Side-chain swaps in a minibinder for a Phocaeicola discoidin domain-containing protein

The surface that this minibinder covers combines one face of a helix, a patch of strands where aromatic and basic side chains lie together, and several loops with exposed hydrophobic residues. It belongs to a discoidin domain-containing protein from Phocaeicola, and the 73-residue binder lays two helices across it. All structures and binding outcomes described here are computational predictions, and none has been measured.

The target sequence, which may be one domain of the protein: MLNIPPDTQGKQNPKAIENILTLARQLGIENGKPFPKELKKPQSLITDATAEATSIYKNDTLHYGPSYAVDNDVSTSWMSADSLASMTVNLRKESKFQEIFLIIGENSITQLSIDKEDNGKWVPVYQSGVIPKQRGESFMGYGTISCKLDEPISAQRLQIRILQSNGKPSIYSVRLK

The starting binder sequence: SEIKAEIEELIYKMKRILRYKSALLALMKFDIESVKDDKKMYKELKYEYNKLKKSFEQNKAMYYILKKELKKQ

Backbone model:
Amino acid sequence: MLNIPPDTQGKQNPKAIENILTLARQLGIENGKPFPKELKKPQSLITDATAEATSIYKNDTLHYGPSYAVDNDVSTSWMSADSLASMTVNLRKESKFQEIFLIIGENSITQLSIDKEDNGKWVPVYQSGVIPKQRGESFMGYGTISCKLDEPISAQRLQIRILQSNGKPSIYSVRLK
Amino acid sequence: SEIKAEIEELIYKMKRILRYKSALLALMKFDIESVKDDKKMYKELKYEYNKLKKSFEQNKAMYYILKKELKKQ
Repeated sequence: MLNIPPDTQGKQNPKAIENILTLARQLGIENGKPFPKELKKPQSLITDATAEATSIYKNDTLHYGPSYAVDNDVSTSWMSADSLASMTVNLRKESKFQEIFLIIGENSITQLSIDKEDNGKWVPVYQSGVIPKQRGESFMGYGTISCKLDEPISAQRLQIRILQSNGKPSIYSVRLK
Repeated sequence: SEIKAEIEELIYKMKRILRYKSALLALMKFDIESVKDDKKMYKELKYEYNKLKKSFEQNKAMYYILKKELKKQ
């Protein structure tokens, strides 16, 4: 049996292939960020936030800098050169929230803690424990961490400390609620 | 071949789209949970989530079709 069963003309039926390619080209057209623009969203608490990090992969701030974790673009990330690192998030104003949600590089962070700044000191507000491996499809390159706090906190500055990682931890997005 | 090269390019584009849309779906689930007490906003976000989910599934189906076609090349 020399050919794939769906047709007897061989594995390259010109009409079927062209129909597939036509639809694939249509589905491959990307309009930037088409769906979220039309959606009325909850107010983002990280609007106009900035970030700093203790380590940046290849010292390449242009491609891997910490601002990419707070720019509301899930296609960009901070990536650390060091396996143990931290990222500080500076909110535009002191904000109240009870959950910190992270999009990370897939399985790239296996334990973290989060502090808030209080009177010039870092005060612990969250400890993750060991973060279990997340399974996904082969095209996925991210994981999620939901850091649920026991009580709401008010903070303007947060520090995410990576306590355990797969060597090159990365954060694509931060959300607060 | 030209066909093989185009299939490979389309697979690459589909991977990027799938990754992007799946991350957006994860963020939207978080946003939906954050507005559980706002009935109007919840319905609006859920509608947009389901629309994006359907779009994502179309890209995912095409991704696997293209991978199958690549093996035939």

Every swap is made in the binder. Each candidate is built on and compared with the baseline, the best design so far, which is initially the starting sequence.

The first candidate is L45->Y + Q58->R, both in the second helix. L45 rests on target L39 and P42, while Q58 only grazes target L27. Under these swaps, predicted affinity goes down sharply. The binder can no longer be placed with confidence, so its new contacts are unknown. Tyrosine may be too bulky for the leucine's site, though the arginine could also contribute.

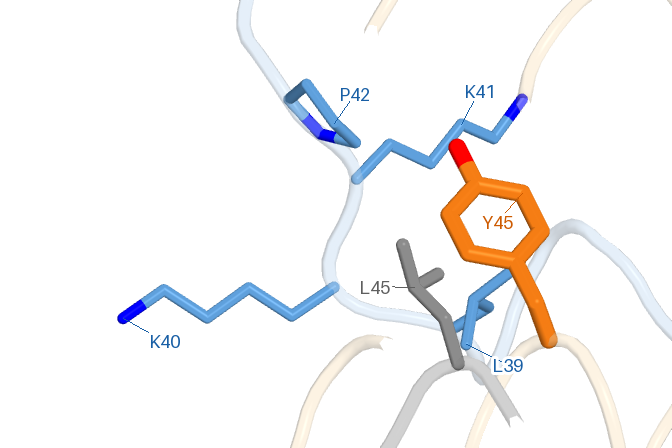
L45->Y, overlaid on the baseline pose near target L39 and P42, with the old side chain gray, the new one orange and target residues blue. In every panel, a dashed line is a polar contact in that particular model; the text counts only contacts that most of the models share.

A23->R + E33->R alters the first helix, where A23 sits against target V74 and Y142 and E33 forms a salt bridge with target K177. In this variant, modelled recognition of the target is far poorer. No reliable arrangement emerges. Arginine plausibly overfills the alanine's space, and at position 33 it puts a positive charge beside a lysine.

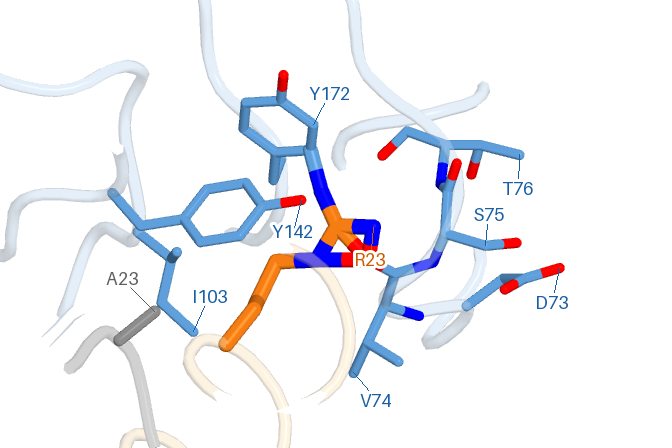
A23->R among target D73, V74, Y142 and Y172.

E33->Y + F56->V replaces the same glutamate, along with a second-helix ring that lies against target F139. Binding drops steeply, according to the model, and the complex is left undefined. Valine probably cannot reach across F139 as phenylalanine does, but its effect cannot be separated from that of the tyrosine.

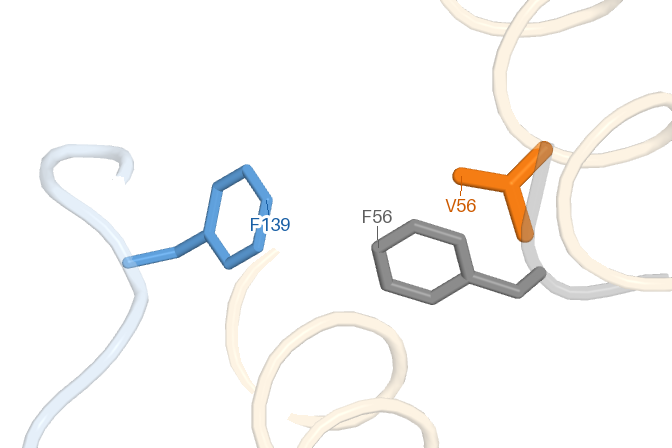
F56->V, overlaid on the baseline pose beside target F139.

In K15->Y + A26->W, the original lysine leans on target F139 and the alanine on target Y142. The computed verdict is that binding is much worsened, with no trustworthy placement to inspect. A reasonable suspicion is that tryptophan, in a space that held only a methyl group, pushes the first helix away.

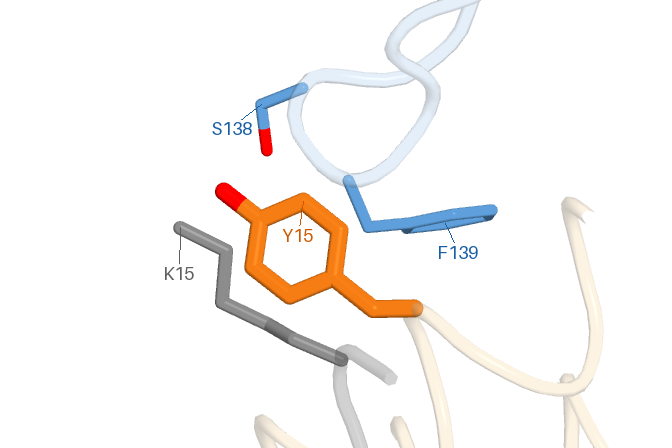
K15->Y, overlaid on the baseline pose near target S138 and F139.

A23->E + S55->Y changes the alanine against target V74 and Y142 and a second-helix serine that has no lasting target contact. With these swaps present, predicted binding appears greatly diminished, and the binder's position is uncertain. Candidates with either charge at position 23 have now fared badly, which suggests a problem of size or charge burial rather than sign.

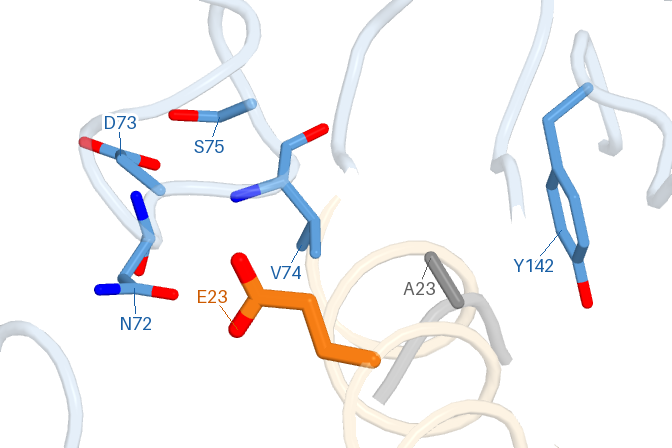
A23->E, overlaid on the baseline pose near target D73, V74 and Y142.

S34->K + M41->E involves a serine touching target K177 and a methionine that brushes target K40 and K41. With these swaps built in, the target is expected to find the binder an essentially unchanged partner, and the baseline stays. K34 still touches K177 and adds a hydrogen bond to the backbone of target Q43, while E41 skims target K41 and P42. Both positions seem exposed enough to accept a charge.

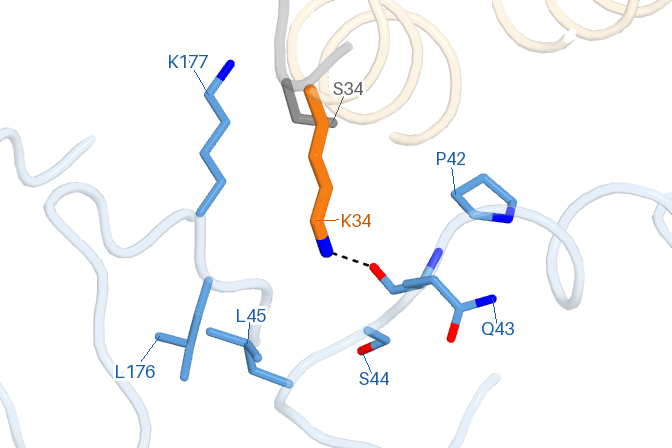
S34->K with target P42, Q43 and K177.

M62->R + Y63->F changes neighbours in the second helix. M62 covers L23, A24 and L27 of the target helix, and Y63 meets target F139. Under this pair, computed affinity falls a long way, and no dependable complex results. Arginine would bring a charge onto a nonpolar patch, although the loss of the tyrosine hydroxyl may matter too.

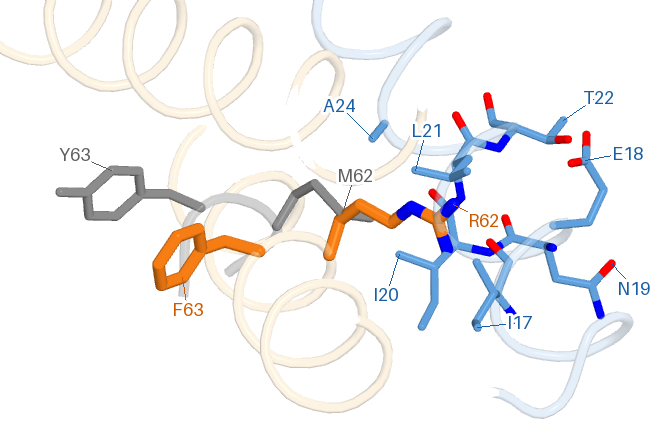
M62->R + Y63->F, overlaid on the baseline pose near target I20, L21 and A24.

A23->W + F30->W enlarges two first-helix residues. A23 adjoins target V74 and Y142, and F30 nestles among E99, F101, R175, L176 and K177 on the target strands. Predicted recognition is much poorer in this variant, and the binder finds no clear seat. Crowding would explain all three replacements of A23, though a larger ring at position 30 could be disruptive itself.

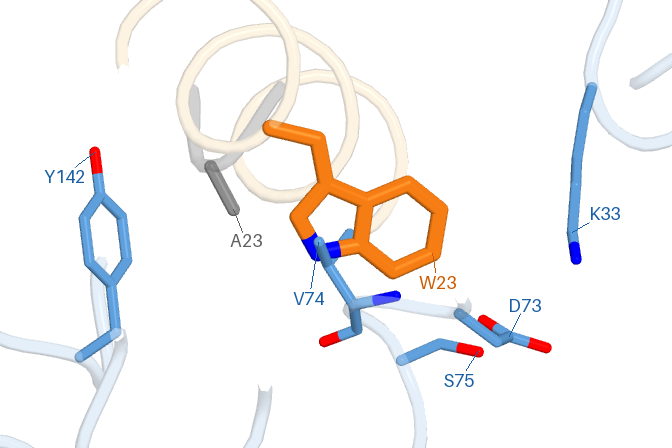
A23->W, overlaid on the baseline pose near target V74 and Y142.

V35->I + L45->R modifies two residues that touch target P42, with L45 also reaching target L39. In the model, binding drops heavily and the geometry is unresolved. Isoleucine adds only one carbon, so the likelier cause is the charged arginine facing leucine and proline.

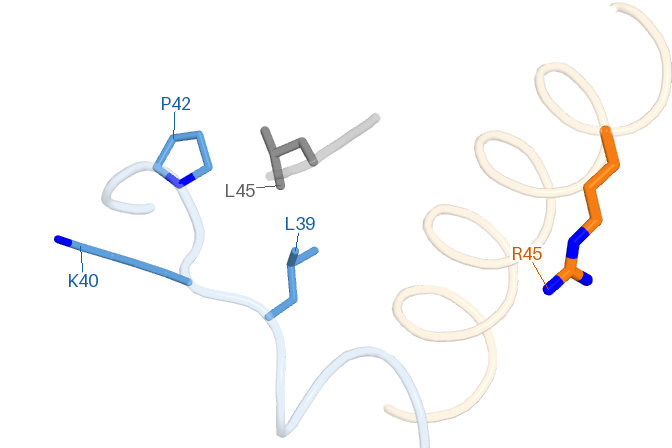
L45->R, overlaid on the baseline pose near target L39, K40 and P42.

S34->V + L45->Q exchanges the serine beside target K177 and, again, the leucine on target L39 and P42. The predicted verdict is severely worsened binding, without a credible bound structure. Tyrosine, arginine and glutamine at position 45 have each accompanied a large loss. This points to a need for a nonpolar side chain of about leucine's size, although none is tested alone.

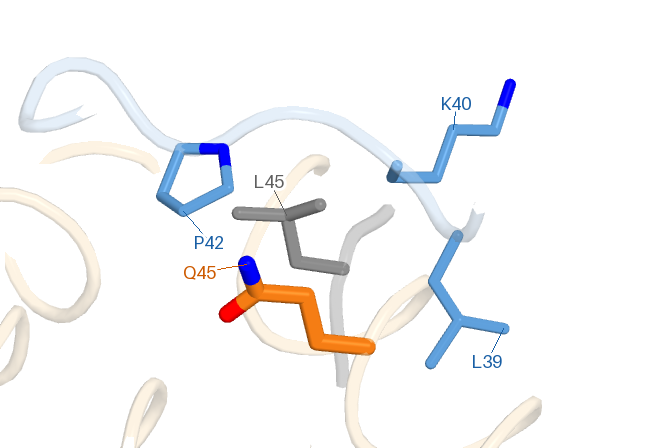
L45->Q beside target L39, K40 and P42.

F30->E + K72->E replaces the ring lodged between target F101, R175 and their neighbours, plus a lysine near the binder's end with no regular partner. In their presence, modelled binding appears drastically diminished, and no new contacts can be assigned. Despite the basic residues nearby, glutamate probably cannot substitute for the ring's broad nonpolar face.

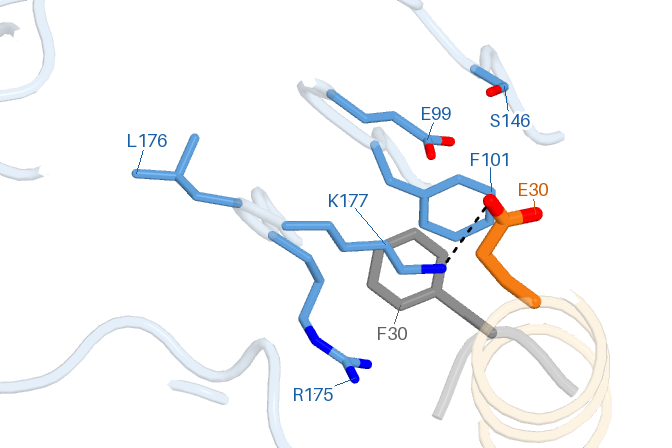
F30->E among target E99, F101, R175 and K177.

In M14->F + S34->A, the methionine lies on target A24 and L27, and the serine on target K177. The target is predicted to find this binder a tighter partner, and both swaps enter the baseline. F14 and A34 keep their predecessors' partners. Elsewhere, binder A23 gains a backbone hydrogen bond to target Y142, and binder M41 and Y64 settle against target K41 and F139 respectively, while some packing on target R25, G28 and Q12 is lost. A rigid ring may cover the target helix better, and alanine favors a helix more than serine does, so either swap could be responsible.

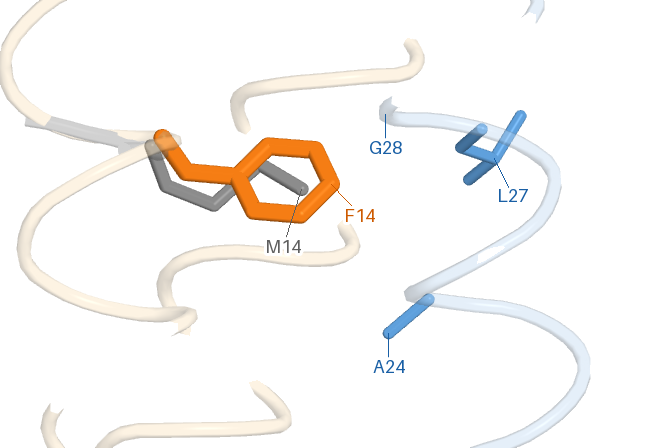
M14->F against target A24, L27 and G28.

L18->F + Y63->Q changes two residues that flank target F139 in this new baseline, where Y63 also hydrogen-bonds to target S138. Under these swaps, expected affinity goes down. Neither new side chain holds a steady contact, and binder S22 and A23 lose their backbone hydrogen bonds to target Y142. Disturbing the fit around F139 seems to loosen the adjoining site as well.

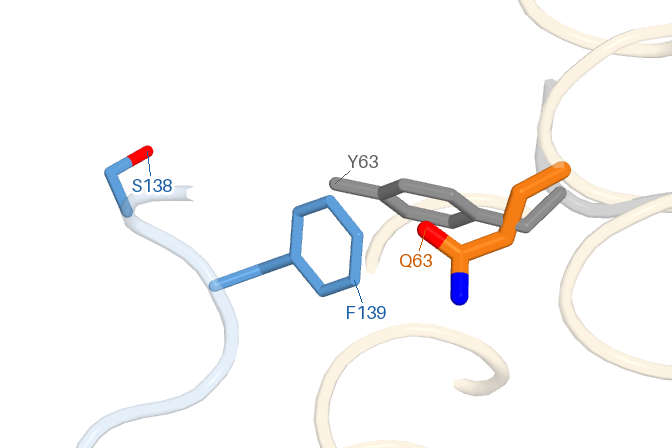
Y63->Q beside target S138 and F139.

In L27->M + K60->R, the binder's leucine touches target V74, F101, I103, S173 and R175, and its lysine lies along target F139. Computed recognition is better in this variant, which becomes the baseline. R60 keeps the F139 contact and forms a salt bridge with target E137, a pairing that K60 has in the starting design but lacks in the preceding baseline. M27 retains only V74 and R175, and binder E33 loses its salt bridge to target K177. Arginine's reach is the more visible explanation, but the swaps are not separated.

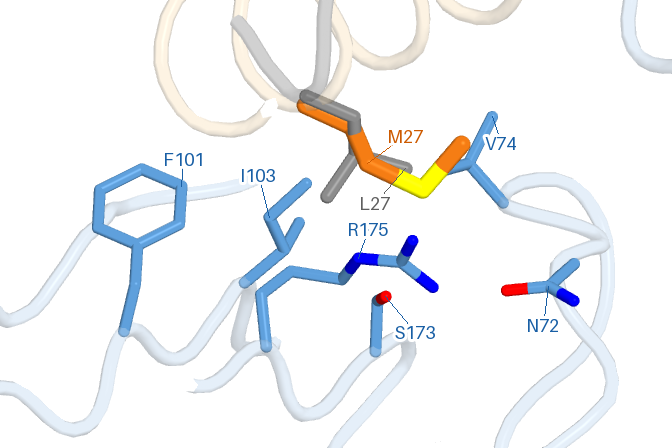
L27->M among target V74, F101, I103 and R175.

L10->D + Q58->K concerns a leucine in glancing contact with target L21 and A24 and a glutamine that now rests on target L27. Binding holds steady, according to the model, and neither swap is kept. D10 remains marginal, K58 adds a salt bridge to target E30, and binder L66 slips off target A24. An exposed ion pair may gain little in competition with water, or the changes may cancel.

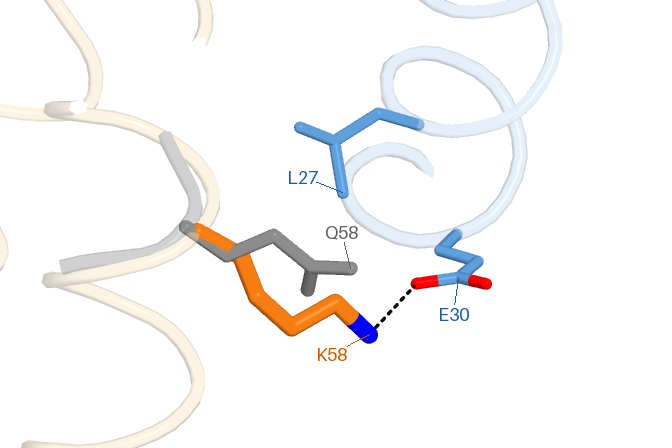
Q58->K with target L27 and E30.

L24->F + F30->L alters a leucine that just reaches target V74 and the phenylalanine on the strand patch around target F101 and R175. The modelled verdict is far worse binding, with no convincing way to seat the binder. F24 may crowd the interface, but large losses with tryptophan, glutamate and leucine at position 30 suggest that this site needs phenylalanine's particular size and flatness.

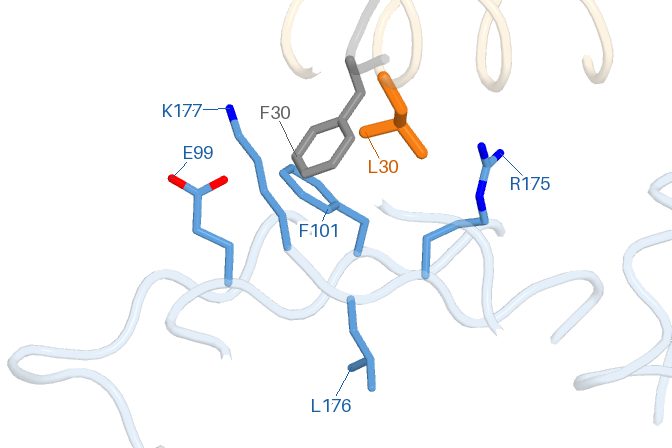
F30->L among target E99, F101, R175 and K177.

Y20->W + E33->Q replaces a tyrosine lying on target V74 and S75 and the glutamate that still touches target K177. With both present, predicted binding appears diminished. W20 keeps S75 but trades V74 for target F35, Q33 scarcely reaches K177, and binder N59 loses a hydrogen bond to target N31. The larger ring may shift the binder, and neutralizing E33 may weaken its attraction to the lysine.

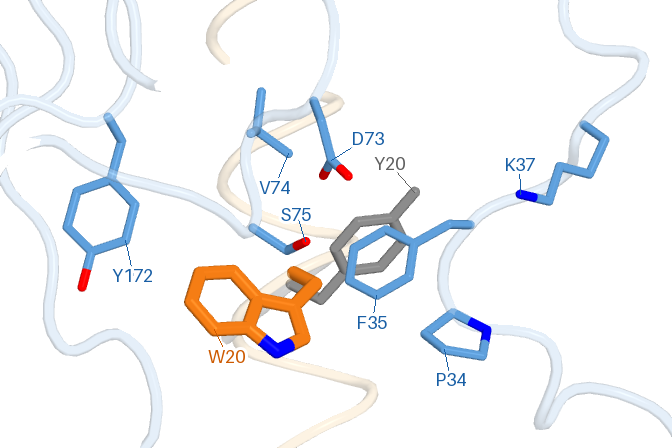
Y20->W near target F35, V74 and S75.

In I7->Y + R19->W, the isoleucine hardly meets target L21, whereas the arginine contacts target G141 and Y172 and hydrogen-bonds to the latter. The target is expected to find this binder a partner of about equal strength, so the baseline stands. Y7 lies against target I17 and L21. W19 spreads over target S75, M140, G141, Y142 and Y172, with its hydrogen bond now going to the G141 backbone. Binder M27 and I65 lose touch with target V74 and I20 respectively, which may offset the wider coverage.

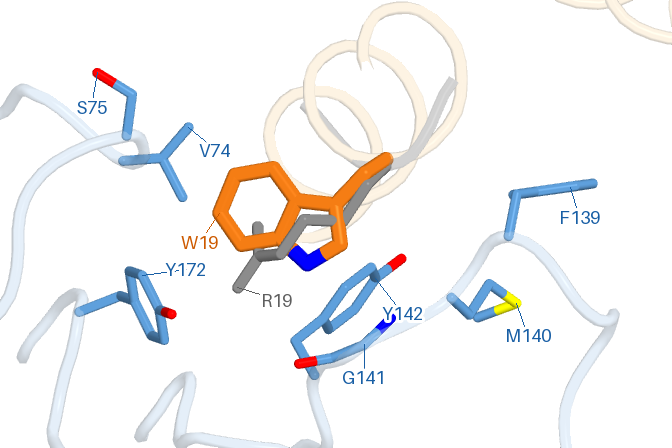
R19->W among target S75, M140, G141, Y142 and Y172.

The best design overall carries M14->F + L27->M + S34->A + K60->R. Its interface is modelled with confidence, and it is predicted to bind far better than the starting design.

Its sequence: SEIKAEIEELIYKFKRILRYKSALLAMMKFDIEAVKDDKKMYKELKYEYNKLKKSFEQNRAMYYILKKELKKQ

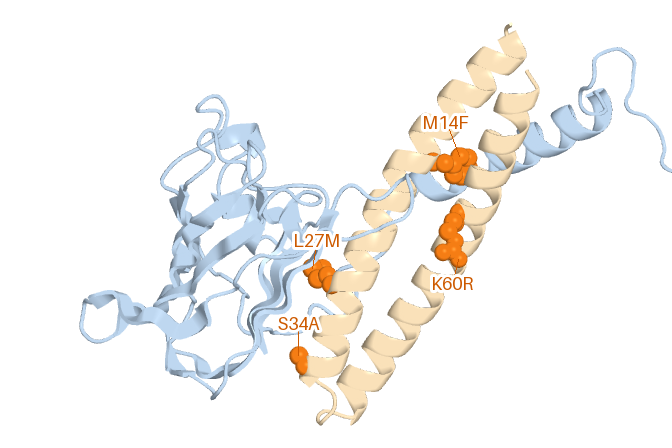
The whole final complex, with the target pale blue, the binder pale orange and the side chains that differ from the start as orange spheres.

Because every swap comes paired with another, the preferences of single positions remain inferences. On the target strands, the predictions favor phenylalanine at binder position 30, with binder D31 paired to target R175. Against target Y142 they favor alanine at binder positions 23 and 26, with tyrosine at 20 and methionine at 27 beside target V74. Target F139 is best surrounded by binder K15, L18, F56 and Y63, with R60 reaching target E137. The target helix suits hydrophobic partners such as binder F14 and M62, and the loop around target P42 suits binder L45. At the edge, binder position 34 accepts alanine or lysine.

The predictions argue against enlarging the close-set alanines, putting polar or charged groups at binder positions 30, 45 and 62, and trimming the rings around target F139. They also give little reward for an extra peripheral hydrogen bond, salt bridge or aromatic contact, and favor designs that preserve the close nonpolar fit across these sites.